# Side-chain swaps in a nanobody against a VOC domain-containing protein

The target is a VOC domain-containing protein from Actinomycetota.

Target sequence: MKLQHVTVPIPHDGGDAARAFYGGLLGLEERDVLPALDPSRFIWFRVGGERELHLMLTDEPPPERPHFCLVTETLEEHAALRARLEGSGVATRDGTQLVGRLRFTCRDPFGNLIELAHLLD

Starting nanobody, numbered sequentially along the chain: QVQLVESGGGLVQAGGSLRLSCAASRSDFRFYVMGWYRQAPGKQRELVADIFTDGGTKYADSVKGRFTIARDNAKNTAYLQMNSLKPEDTAVYYCNALNFKNGAEQLWGQGTQVTVSS

Computed backbone of the complex, before any changes:
């Protein structure tokens, strides 16, 4: 089996901030929600071609510790992304050093925890 | 009071140029992602261009090669140079300022009309 998507909560009024963060700052491509779903309740982004990040507009608060990881294609992209996030006021935190992986964490505007990594090799 | 004031809109013939300005009042302007959005009648507001705090830019496909976004942090001003204007560029143009320091603080200007005649 393969991971096809993850879903994270955002507030009902969070759509503009979510698009600015995920679409603008992180550079993810937004895609249309499938026709059977209410497009006012979801925002979808492509991640790595066939995979997706789903944002669900809901009253549920973001979880504190559960998170997902996005990886960059190059080390240069990883460093540039961190600088862009910090320059825009997003706090970042180094993760525990792991062999073969550079990583830091941040939170989206609503509190969802995100790991950003570059896989060496 | 933090406000965004757009200027530079107007009527122009197709193929012409306009330069929009967005002046921010006293704020930490250098920490804001500055953007221009537009809304044509009967359409949703769409991103035109962003300029990030590090000077990186992002453009809508429809304006790439014709529009240039810039910022002057010393003057607290963002600019949109619009060249080779087409009737399809007719819209109200809004300045946007976005900072993630306290969640997502988003500020909007009142809008300036750009009309491109054929």
């Amino acid at each position: 089996m393969k991971l096809q998507h993850v879903t994270v909560p955002i507030p009902h009024d969070g759509g503009d901030a979510a698009r600015a963060f995920y679409g603008g700052l992180l550079g993810l491509e937004e895609r249309d929600v499938l026709p059977a779903l209410d497009p006012s309740r979801f925002i979808w982004f492509r991640v790595g071609g066939e995979r997706e990040l789903h944002l669900m507009l809901t009253d549920e608060p973001p979880p504190e510790r559960p998170h997902f990881c996005l990886v960059t294609e190059t080390l240069e992209e990883h460093a540039a992304l961190r600088a862009r996030l910090e320059g825009s006021g997003v706090a970042t935190r180094d993760g525990t050093q792991l062999v073969g992986r550079l990583r830091f964490t941040c939170r989206d505007p609503f509190g969802n925890l995100i790991e950003l990594a570059h896989l060496l090799d | 009071q933090v406000q965004l004031v757009e200027s530079g809109g107007g009527l122009v013939q197709a193929g012409g140029s306009l330069r929009l300005s967005c002046a921010a009042s006293r704020s930490d302007f250098r920490f804001y992602v500055m953007g221009w959005y537009r809304q044509a009648p009967g359409k949703q507001r769409e991103l035109v261009a962003d300029i990030f705090t590090d000077g990186g830019t992002k453009y809508a496909d429809s304006v790439k090669g014709r529009f240039t976004i810039a910022r002057d942090n010393a003057k607290n001003t963002a600019y949109l140079q619009m060249n080779s204007l087409k009737p399809e560029d007719t819209a109200v143009y809004y300045c946007n300022a976005l900072n993630f320091k306290n969640g997502a603080e988003q500020l909007w200007g009142q809008g300036t009309q750009v009309t491109v005649s054929s």

All structures and binding effects described here come from prediction rather than measurement.

## Trial 1

Q: What do p.Phe31His in the binder's CDR1 and p.Gln106Arg in CDR3 do?

A: Together they are predicted to improve binding. Phe31 only grazes target Gly87 and Ser88, whereas His31 hydrogen-bonds to the Gly87 backbone, which binder Thr53 stops doing. Arg106, like the glutamine, brushes target Asp16, and also reaches Ala20. Either swap could be responsible. Both enter the parent sequence, the best design so far.

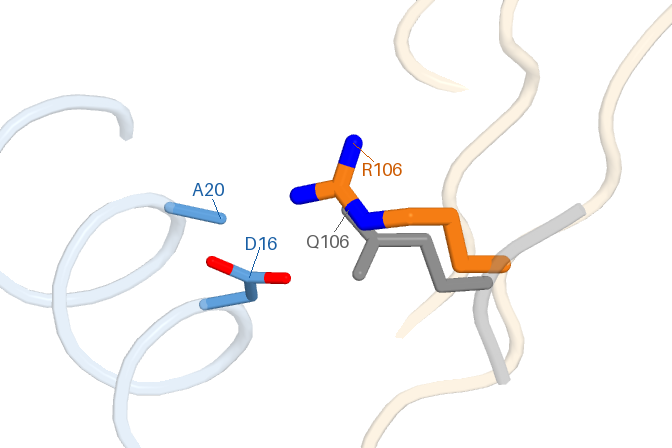
The p.Gln106Arg swap near target Asp16 and Ala20, with the old side chain gray, the new one orange and target residues blue. The close-ups each come from a single predicted structure, whose polar contacts are dashed; the description keeps to bonds found in a majority of the models.

## Trial 2

Q: How does p.Asp54Glu in CDR2 fare?

A: It is predicted to boost binding greatly and is kept. Both acids form a salt bridge with target Arg84, but glutamate also rests against neighboring Ala83. Its extra methylene probably lets it pair charges more comfortably along this helix. Binder Ala104 meanwhile loses contact with target Pro109.

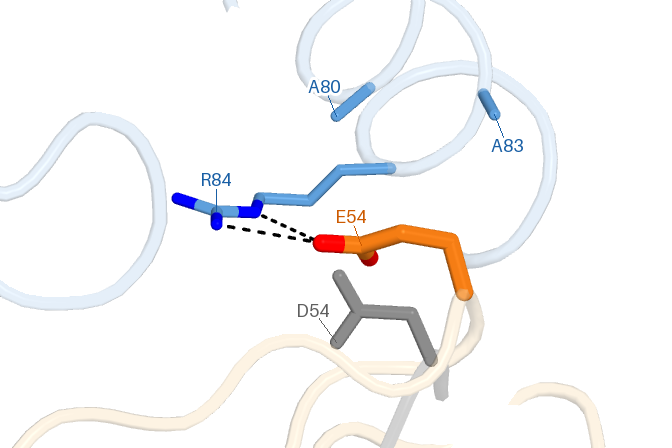
The p.Asp54Glu swap beside target Ala80, Ala83 and Arg84.

## Trial 3

Q: What follows from p.Ala104Phe in CDR3?

A: The swap is computed to be favorable and joins the parent sequence. Alanine meets only target Ala17, while the ring covers Asp16, Ala17 and Ala20, and binder Arg106 gains a salt bridge to Asp16. These gains apparently outweigh the loss of binder Glu54's contact with Ala83, Leu98's packing against Ala20 and Asn99's hydrogen bond to Ser88.

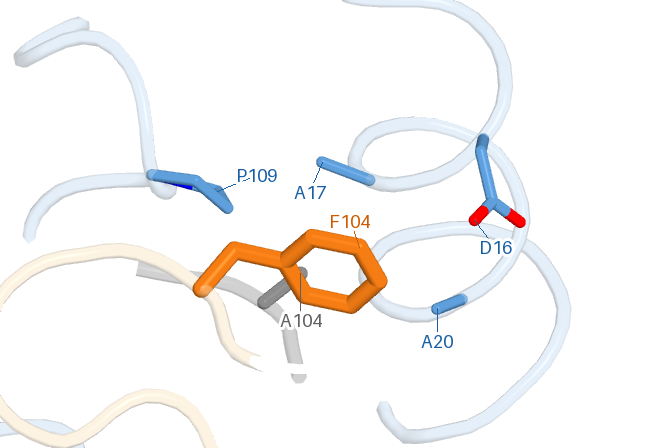
The p.Ala104Phe swap with target Asp16, Ala17, Ala20 and Pro109.

## Trial 4

Q: What happens with p.Phe100Trp and p.Phe104Tyr, both in CDR3?

A: The pair is predicted to impair binding severely and is dropped. In the parent sequence, Phe100 nestles among target Ala20, Phe21, Leu25, Val90 and Pro109, and its backbone hydrogen-bonds to Ser88's. The variant cannot be placed reliably. Tryptophan may overfill that hydrophobic pocket, though the new hydroxyl at 104 could also contribute.

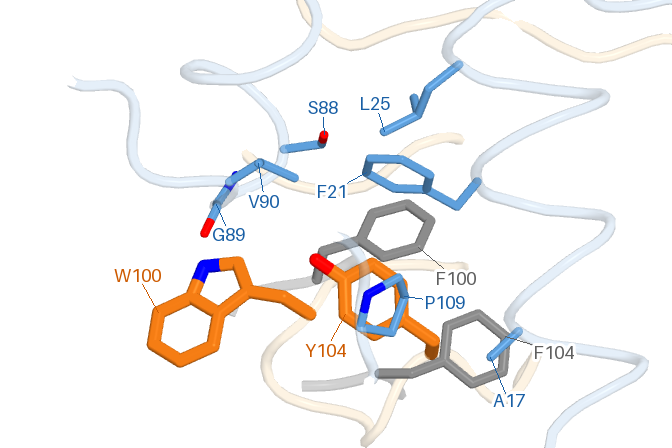
The p.Phe100Trp and p.Phe104Tyr variant laid onto the earlier pose, near target Ala17, Phe21, Leu25 and Pro109.

## Trial 5

Q: How do p.Leu98Gly and p.Phe100Thr in CDR3 affect the complex?

A: They are computed to be highly unfavorable, so the parent sequence stands. No dependable binding mode emerges. Leu98 only skims target Ala20, so the likelier cause is that threonine cannot fill Phe100's pocket, although glycine may also loosen the loop.

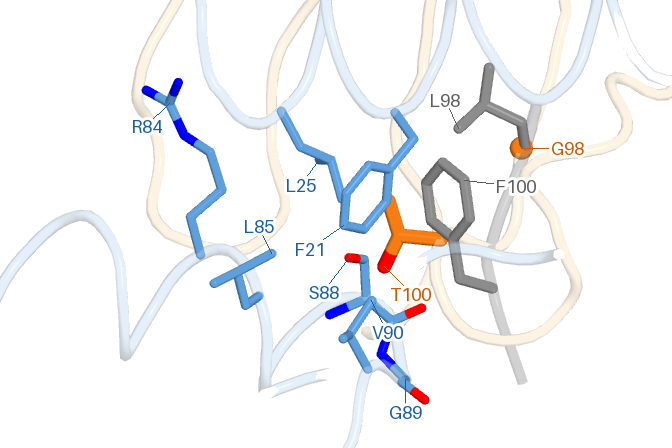
The p.Leu98Gly and p.Phe100Thr variant laid onto the earlier pose, near target Phe21, Leu25 and Val90.

## Trial 6

Q: What is the effect of p.Thr53Met in CDR2?

A: It is predicted to diminish binding sharply and is discarded. Threonine lies against target Gly87 and Ser88. Methionine retains only Gly87, and binder His31 loses its hydrogen bond to that residue. A longer side chain may fit poorly so close to the target's backbone.

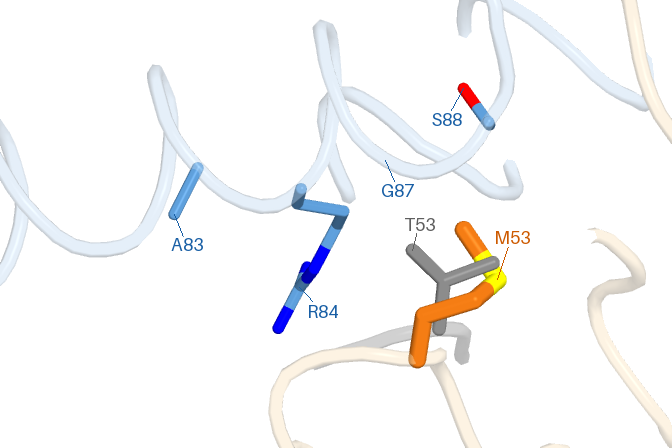
The p.Thr53Met swap near target Arg84, Gly87 and Ser88.

## Trial 7

Q: What comes of p.Phe52Ala with p.Lys58Arg in CDR2?

A: The combination is predicted to impair binding and is not kept. Phe52 spans target Gly24, Leu25 and Arg84, while alanine reaches only Arg84. Arg58 trades lysine's hydrogen bond to the target's Gly23 backbone for bonds to Gly24 and Leu25, but brings positive charge near Arg84. Binder Asp50 gains a salt bridge to Arg84, and His31 loses its hydrogen bond. The missing ring and the charge repulsion could both matter.

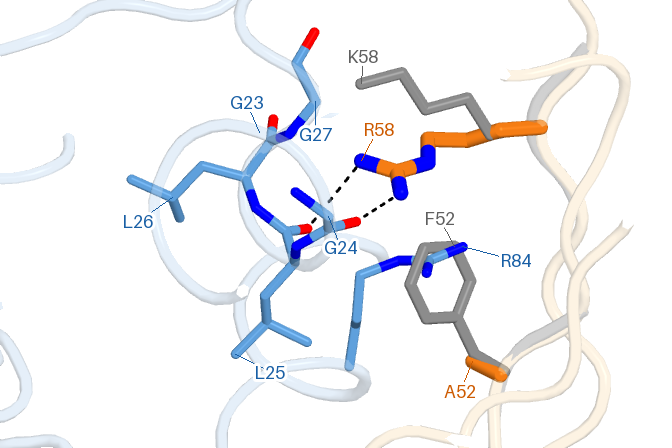
The p.Phe52Ala and p.Lys58Arg swaps, with the old binder laid onto the new pose, near target Gly24, Leu25 and Arg84.

## Trial 8

Q: What does p.Lys58Asn in CDR2 do?

A: Predicted binding is essentially unchanged, and the parent sequence keeps lysine. Asparagine gives up the hydrogen bond to target Gly23 and finds no lasting partner, which suggests that this bond contributes little.

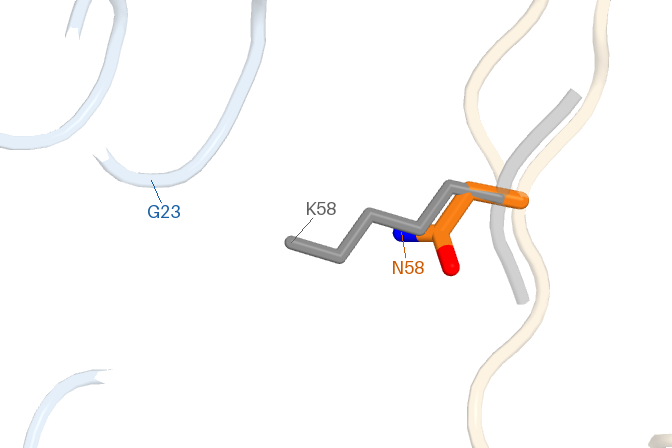
The p.Lys58Asn swap beside target Gly23.

## Trial 9

Q: How does p.Gly56Asn in CDR2 turn out?

A: It is computed to be unfavorable, so glycine stays. Both residues merely brush target Arg84, and the contacts do not explain the result. The loop may depend on glycine's backbone freedom.

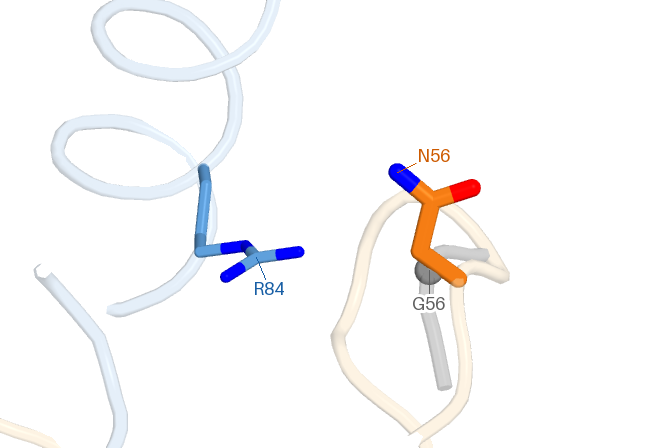
The p.Gly56Asn swap beside target Arg84.

## Trial 10

Q: What results from p.Thr53Leu and p.Gly56Asp in CDR2?

A: These swaps are predicted to diminish binding greatly, and neither is retained. Asp56 gains a salt bridge to target Arg84, but Leu53, like methionine, keeps Gly87 and loses Ser88. Binder Phe52 also slips off target Gly24. Bulk at 53 and the loss of glycine may each disturb the loop more than a charge pair can repay.

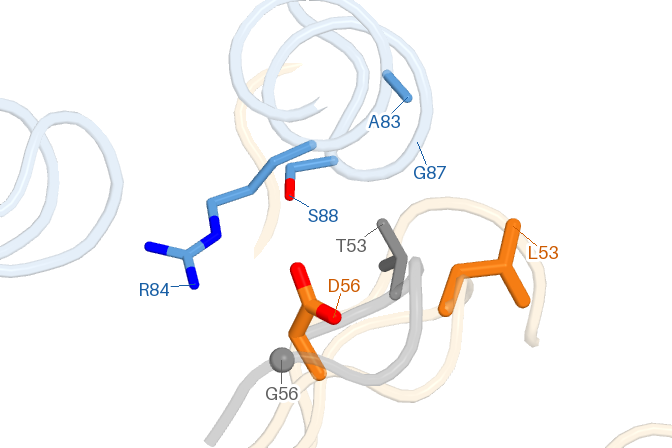
The p.Thr53Leu and p.Gly56Asp swaps near target Arg84, Gly87 and Ser88.

## Trial 11

Q: What about p.Gly56Glu in CDR2 with p.Phe100Gly in CDR3?

A: This pair is computed to be strongly unfavorable and is set aside. The modelled complex is too uncertain to assign contacts. Removing the ring from the pocket around target Phe21 and Val90 is a plausible cause, but replacing Gly56 may add to the cost.

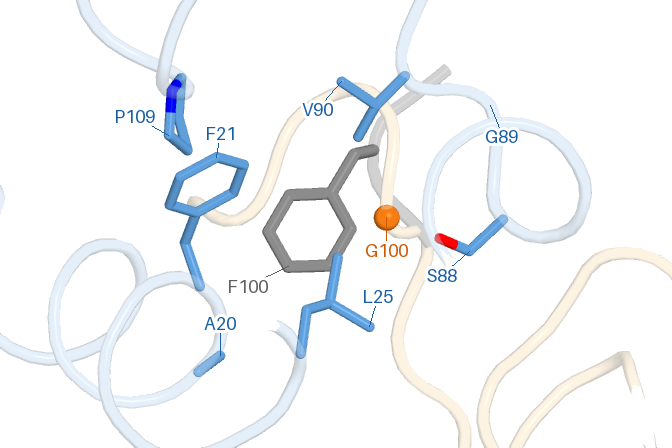
The p.Phe100Gly swap, with the variant laid onto the earlier pose, near target Phe21, Leu25, Val90 and Pro109.

## Trial 12

Q: How do p.Phe52Leu and p.Gly56Ser in CDR2 compare with the parent sequence?

A: They are predicted to impair binding and are dropped. Leucine holds on to target Arg84 but misses Gly24 and Leu25, while serine, like glycine, hardly meets Arg84. Leucine may be a poor substitute for a flat ring, though the two swaps' effects cannot be separated.

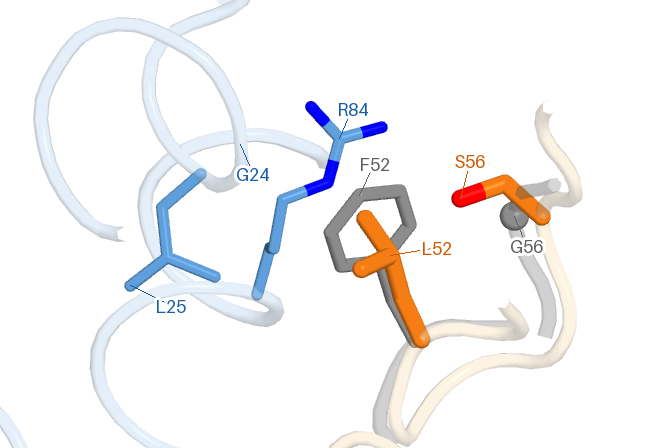
The p.Phe52Leu and p.Gly56Ser swaps near target Gly24, Leu25 and Arg84.

## Trial 13

Q: What do p.Val33Met in CDR1 and p.Phe52Tyr in CDR2 bring?

A: Together they are predicted to diminish binding, leaving the parent sequence unchanged. Valine grazes target Leu25 and Ser88, whereas Met33 presses against Gly24 and Leu25. Tyr52 keeps Leu25 and Arg84 but hydrogen-bonds to Gly24's backbone instead of resting on it, and binder Thr53 loses Ser88. Two enlarged side chains may be competing for one patch.

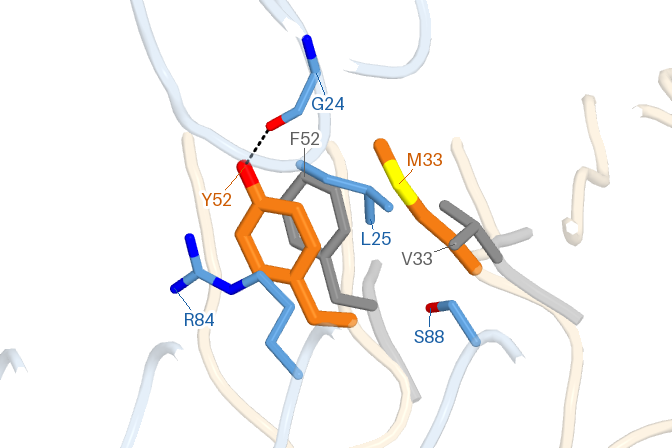
The p.Val33Met and p.Phe52Tyr swaps near target Gly24, Leu25, Arg84 and Ser88.

## Trial 14

Q: What does p.Phe52Gly in CDR2 do on its own?

A: It is computed to be very unfavorable and is rejected. Glycine loses target Gly24 and Leu25 and scarcely reaches Arg84. Binder His31 loses its hydrogen bond, and Thr53 leaves Ser88. New polar links, from binder Asp50 to Arg84 and Lys58 to Gly24, apparently cannot replace the ring's packing.

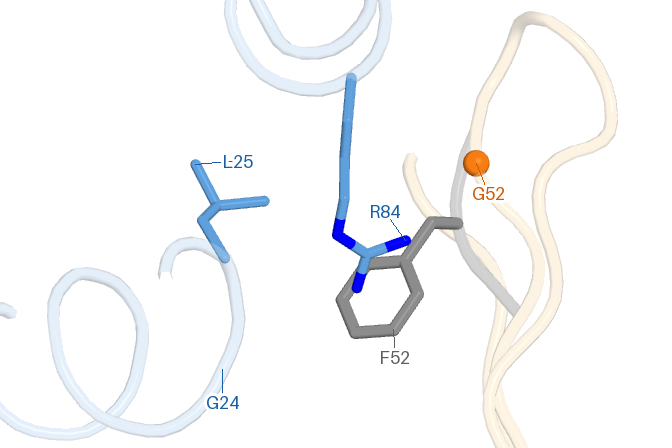
The p.Phe52Gly swap near target Gly24, Leu25 and Arg84.

## Trial 15

Q: And p.Phe52Thr at the same position?

A: It is predicted to impair binding greatly, so phenylalanine remains. Threonine touches target Arg84 and Gly87 but leaves Gly24 and Leu25. Binder Asp50 pairs with Arg84 and Thr53 forms a backbone hydrogen bond with Gly87, while His31's bond and Glu54's packing against Arg84 disappear. The ring seems to position its neighbors as well as cover the target.

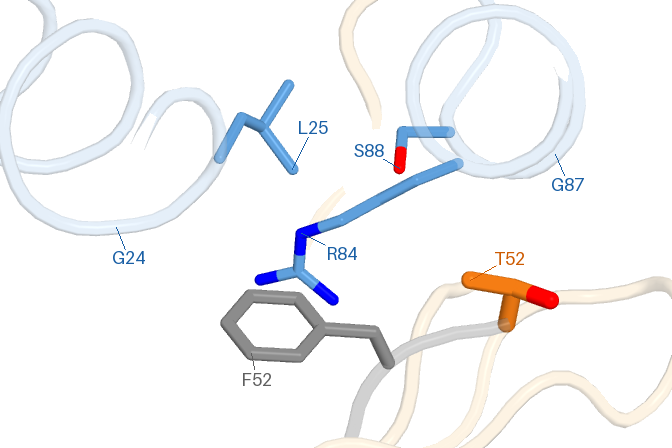
The p.Phe52Thr swap near target Gly24, Leu25, Arg84 and Gly87.

## Trial 16

Q: What is the outcome of p.Leu98Arg and p.Phe104Arg in CDR3?

A: The pair is predicted to diminish binding drastically and is discarded. Leu98 and Phe104 both border target Ala20, and with arginines there no credible docking is found. Burying charges against this largely nonpolar surface is probably costly, though either swap could dominate.

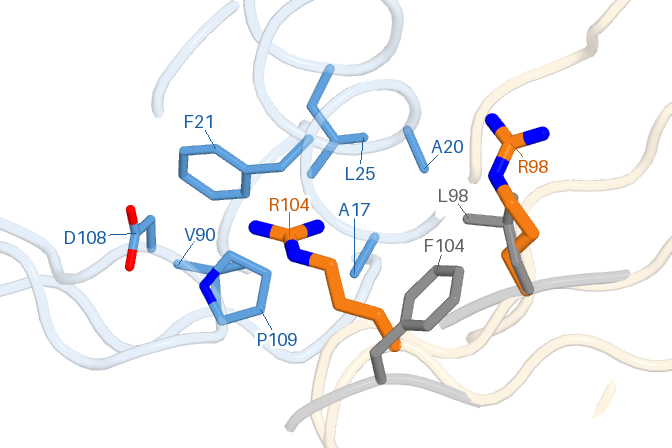
The p.Leu98Arg and p.Phe104Arg variant laid onto the earlier pose, near target Ala17, Ala20 and Leu25.

## Trial 17

Q: How does p.Phe100His in CDR3 fare?

A: It is computed to be severely unfavorable and is not adopted. This swap alone leaves the binder without a reliable placement. Histidine is flat but smaller and more polar, so the pocket lined by target Phe21, Leu25 and Val90 appears to need phenylalanine's size and hydrophobicity.

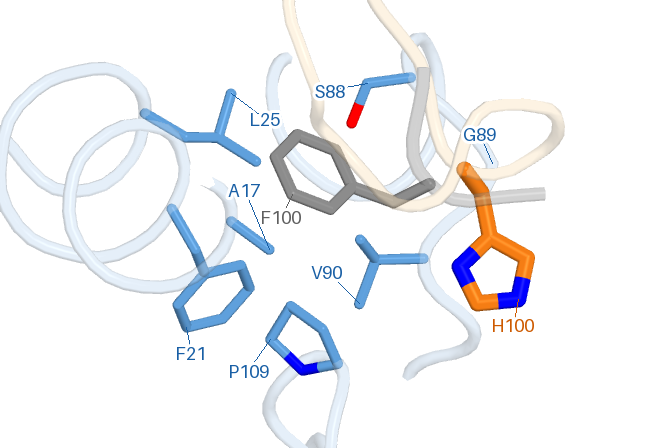
The p.Phe100His swap near target Phe21, Leu25, Val90 and Pro109.

## Trial 18

Q: What follows from p.Leu98Phe and p.Asn99Thr in CDR3?

A: They are predicted to boost binding, and both enter the parent sequence. Where leucine skims target Ala20, Phe98 sits against Ala20 and Leu25. Thr99 turns a glancing contact with Ser88 into a hydrogen bond to its backbone. Binder Lys101 adds a backbone bond to Ser88 and meets Gly89, and Glu54 regains Ala83, although Thr53 loses Ser88. Better nonpolar coverage and backbone pairing may both contribute.

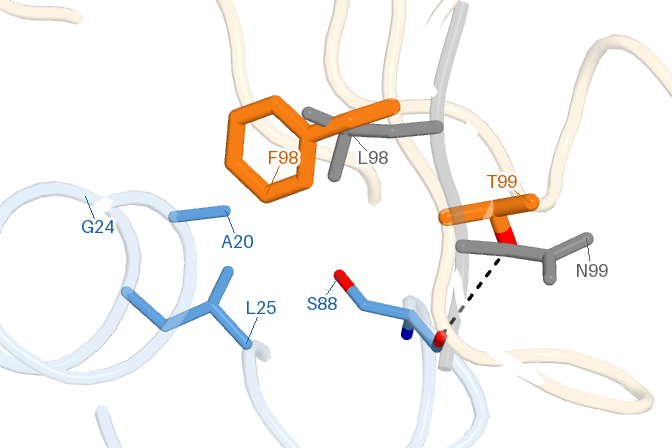
The p.Leu98Phe and p.Asn99Thr swaps near target Ala20, Leu25 and Ser88.

## Trial 19

Q: What do p.Phe52His and p.Glu54Trp in CDR2 do?

A: They are predicted to impair binding heavily and are dropped. His52, like tyrosine, keeps target Leu25 and Arg84 and exchanges packing against Gly24 for a hydrogen bond. Trp54 lies against target Ala80 and Arg84 but forfeits the salt bridge and Ala83. Lost charge pairing and a more polar ring at 52 are both plausible causes.

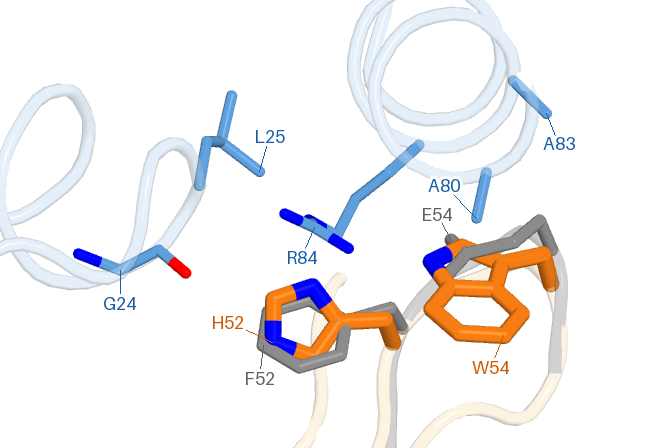
The p.Phe52His and p.Glu54Trp swaps near target Gly24, Ala80, Ala83 and Arg84.

## What this target wants

The best design comes from trial 18 and carries p.Phe31His, p.Asp54Glu, p.Leu98Phe, p.Asn99Thr, p.Ala104Phe and p.Gln106Arg. It is predicted to bind far better than the starting nanobody, with a confidently modelled interface.

Final sequence: QVQLVESGGGLVQAGGSLRLSCAASRSDFRHYVMGWYRQAPGKQRELVADIFTEGGTKYADSVKGRFTIARDNAKNTAYLQMNSLKPEDTAVYYCNAFTFKNGFERLWGQGTQVTVSS

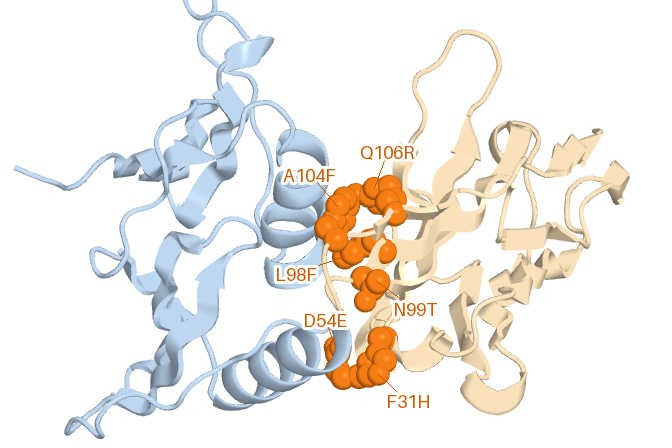
The final complex, with the target pale blue, the binder pale orange and side chains that differ from the start as orange spheres.

The predictions favor phenylalanines over the target's nonpolar surface. Binder Phe100 fills the pocket between helix and loop residues, Phe52 spans Gly24, Leu25 and Arg84, and Phe98 and Phe104 cover the area around Ala20.

Around them, the models favor binder Glu54 paired with target Arg84, and Arg106 with Asp16. Hydrogen bonds reach the target's backbone at Gly87 from His31, and at Ser88 from Thr99 and the main chain of Phe100 and Lys101. Several of these residues arrive in pairs, so their individual worth is uncertain. Binder position 58 accepts lysine or asparagine.

The predictions argue against replacing binder Phe52 or Phe100, even with another ring, and against enlarging Thr53, adding a side chain at Gly56, or placing arginines at both 98 and 104. An extra salt bridge or hydrogen bond does not make up for lost ring packing in any of these trials.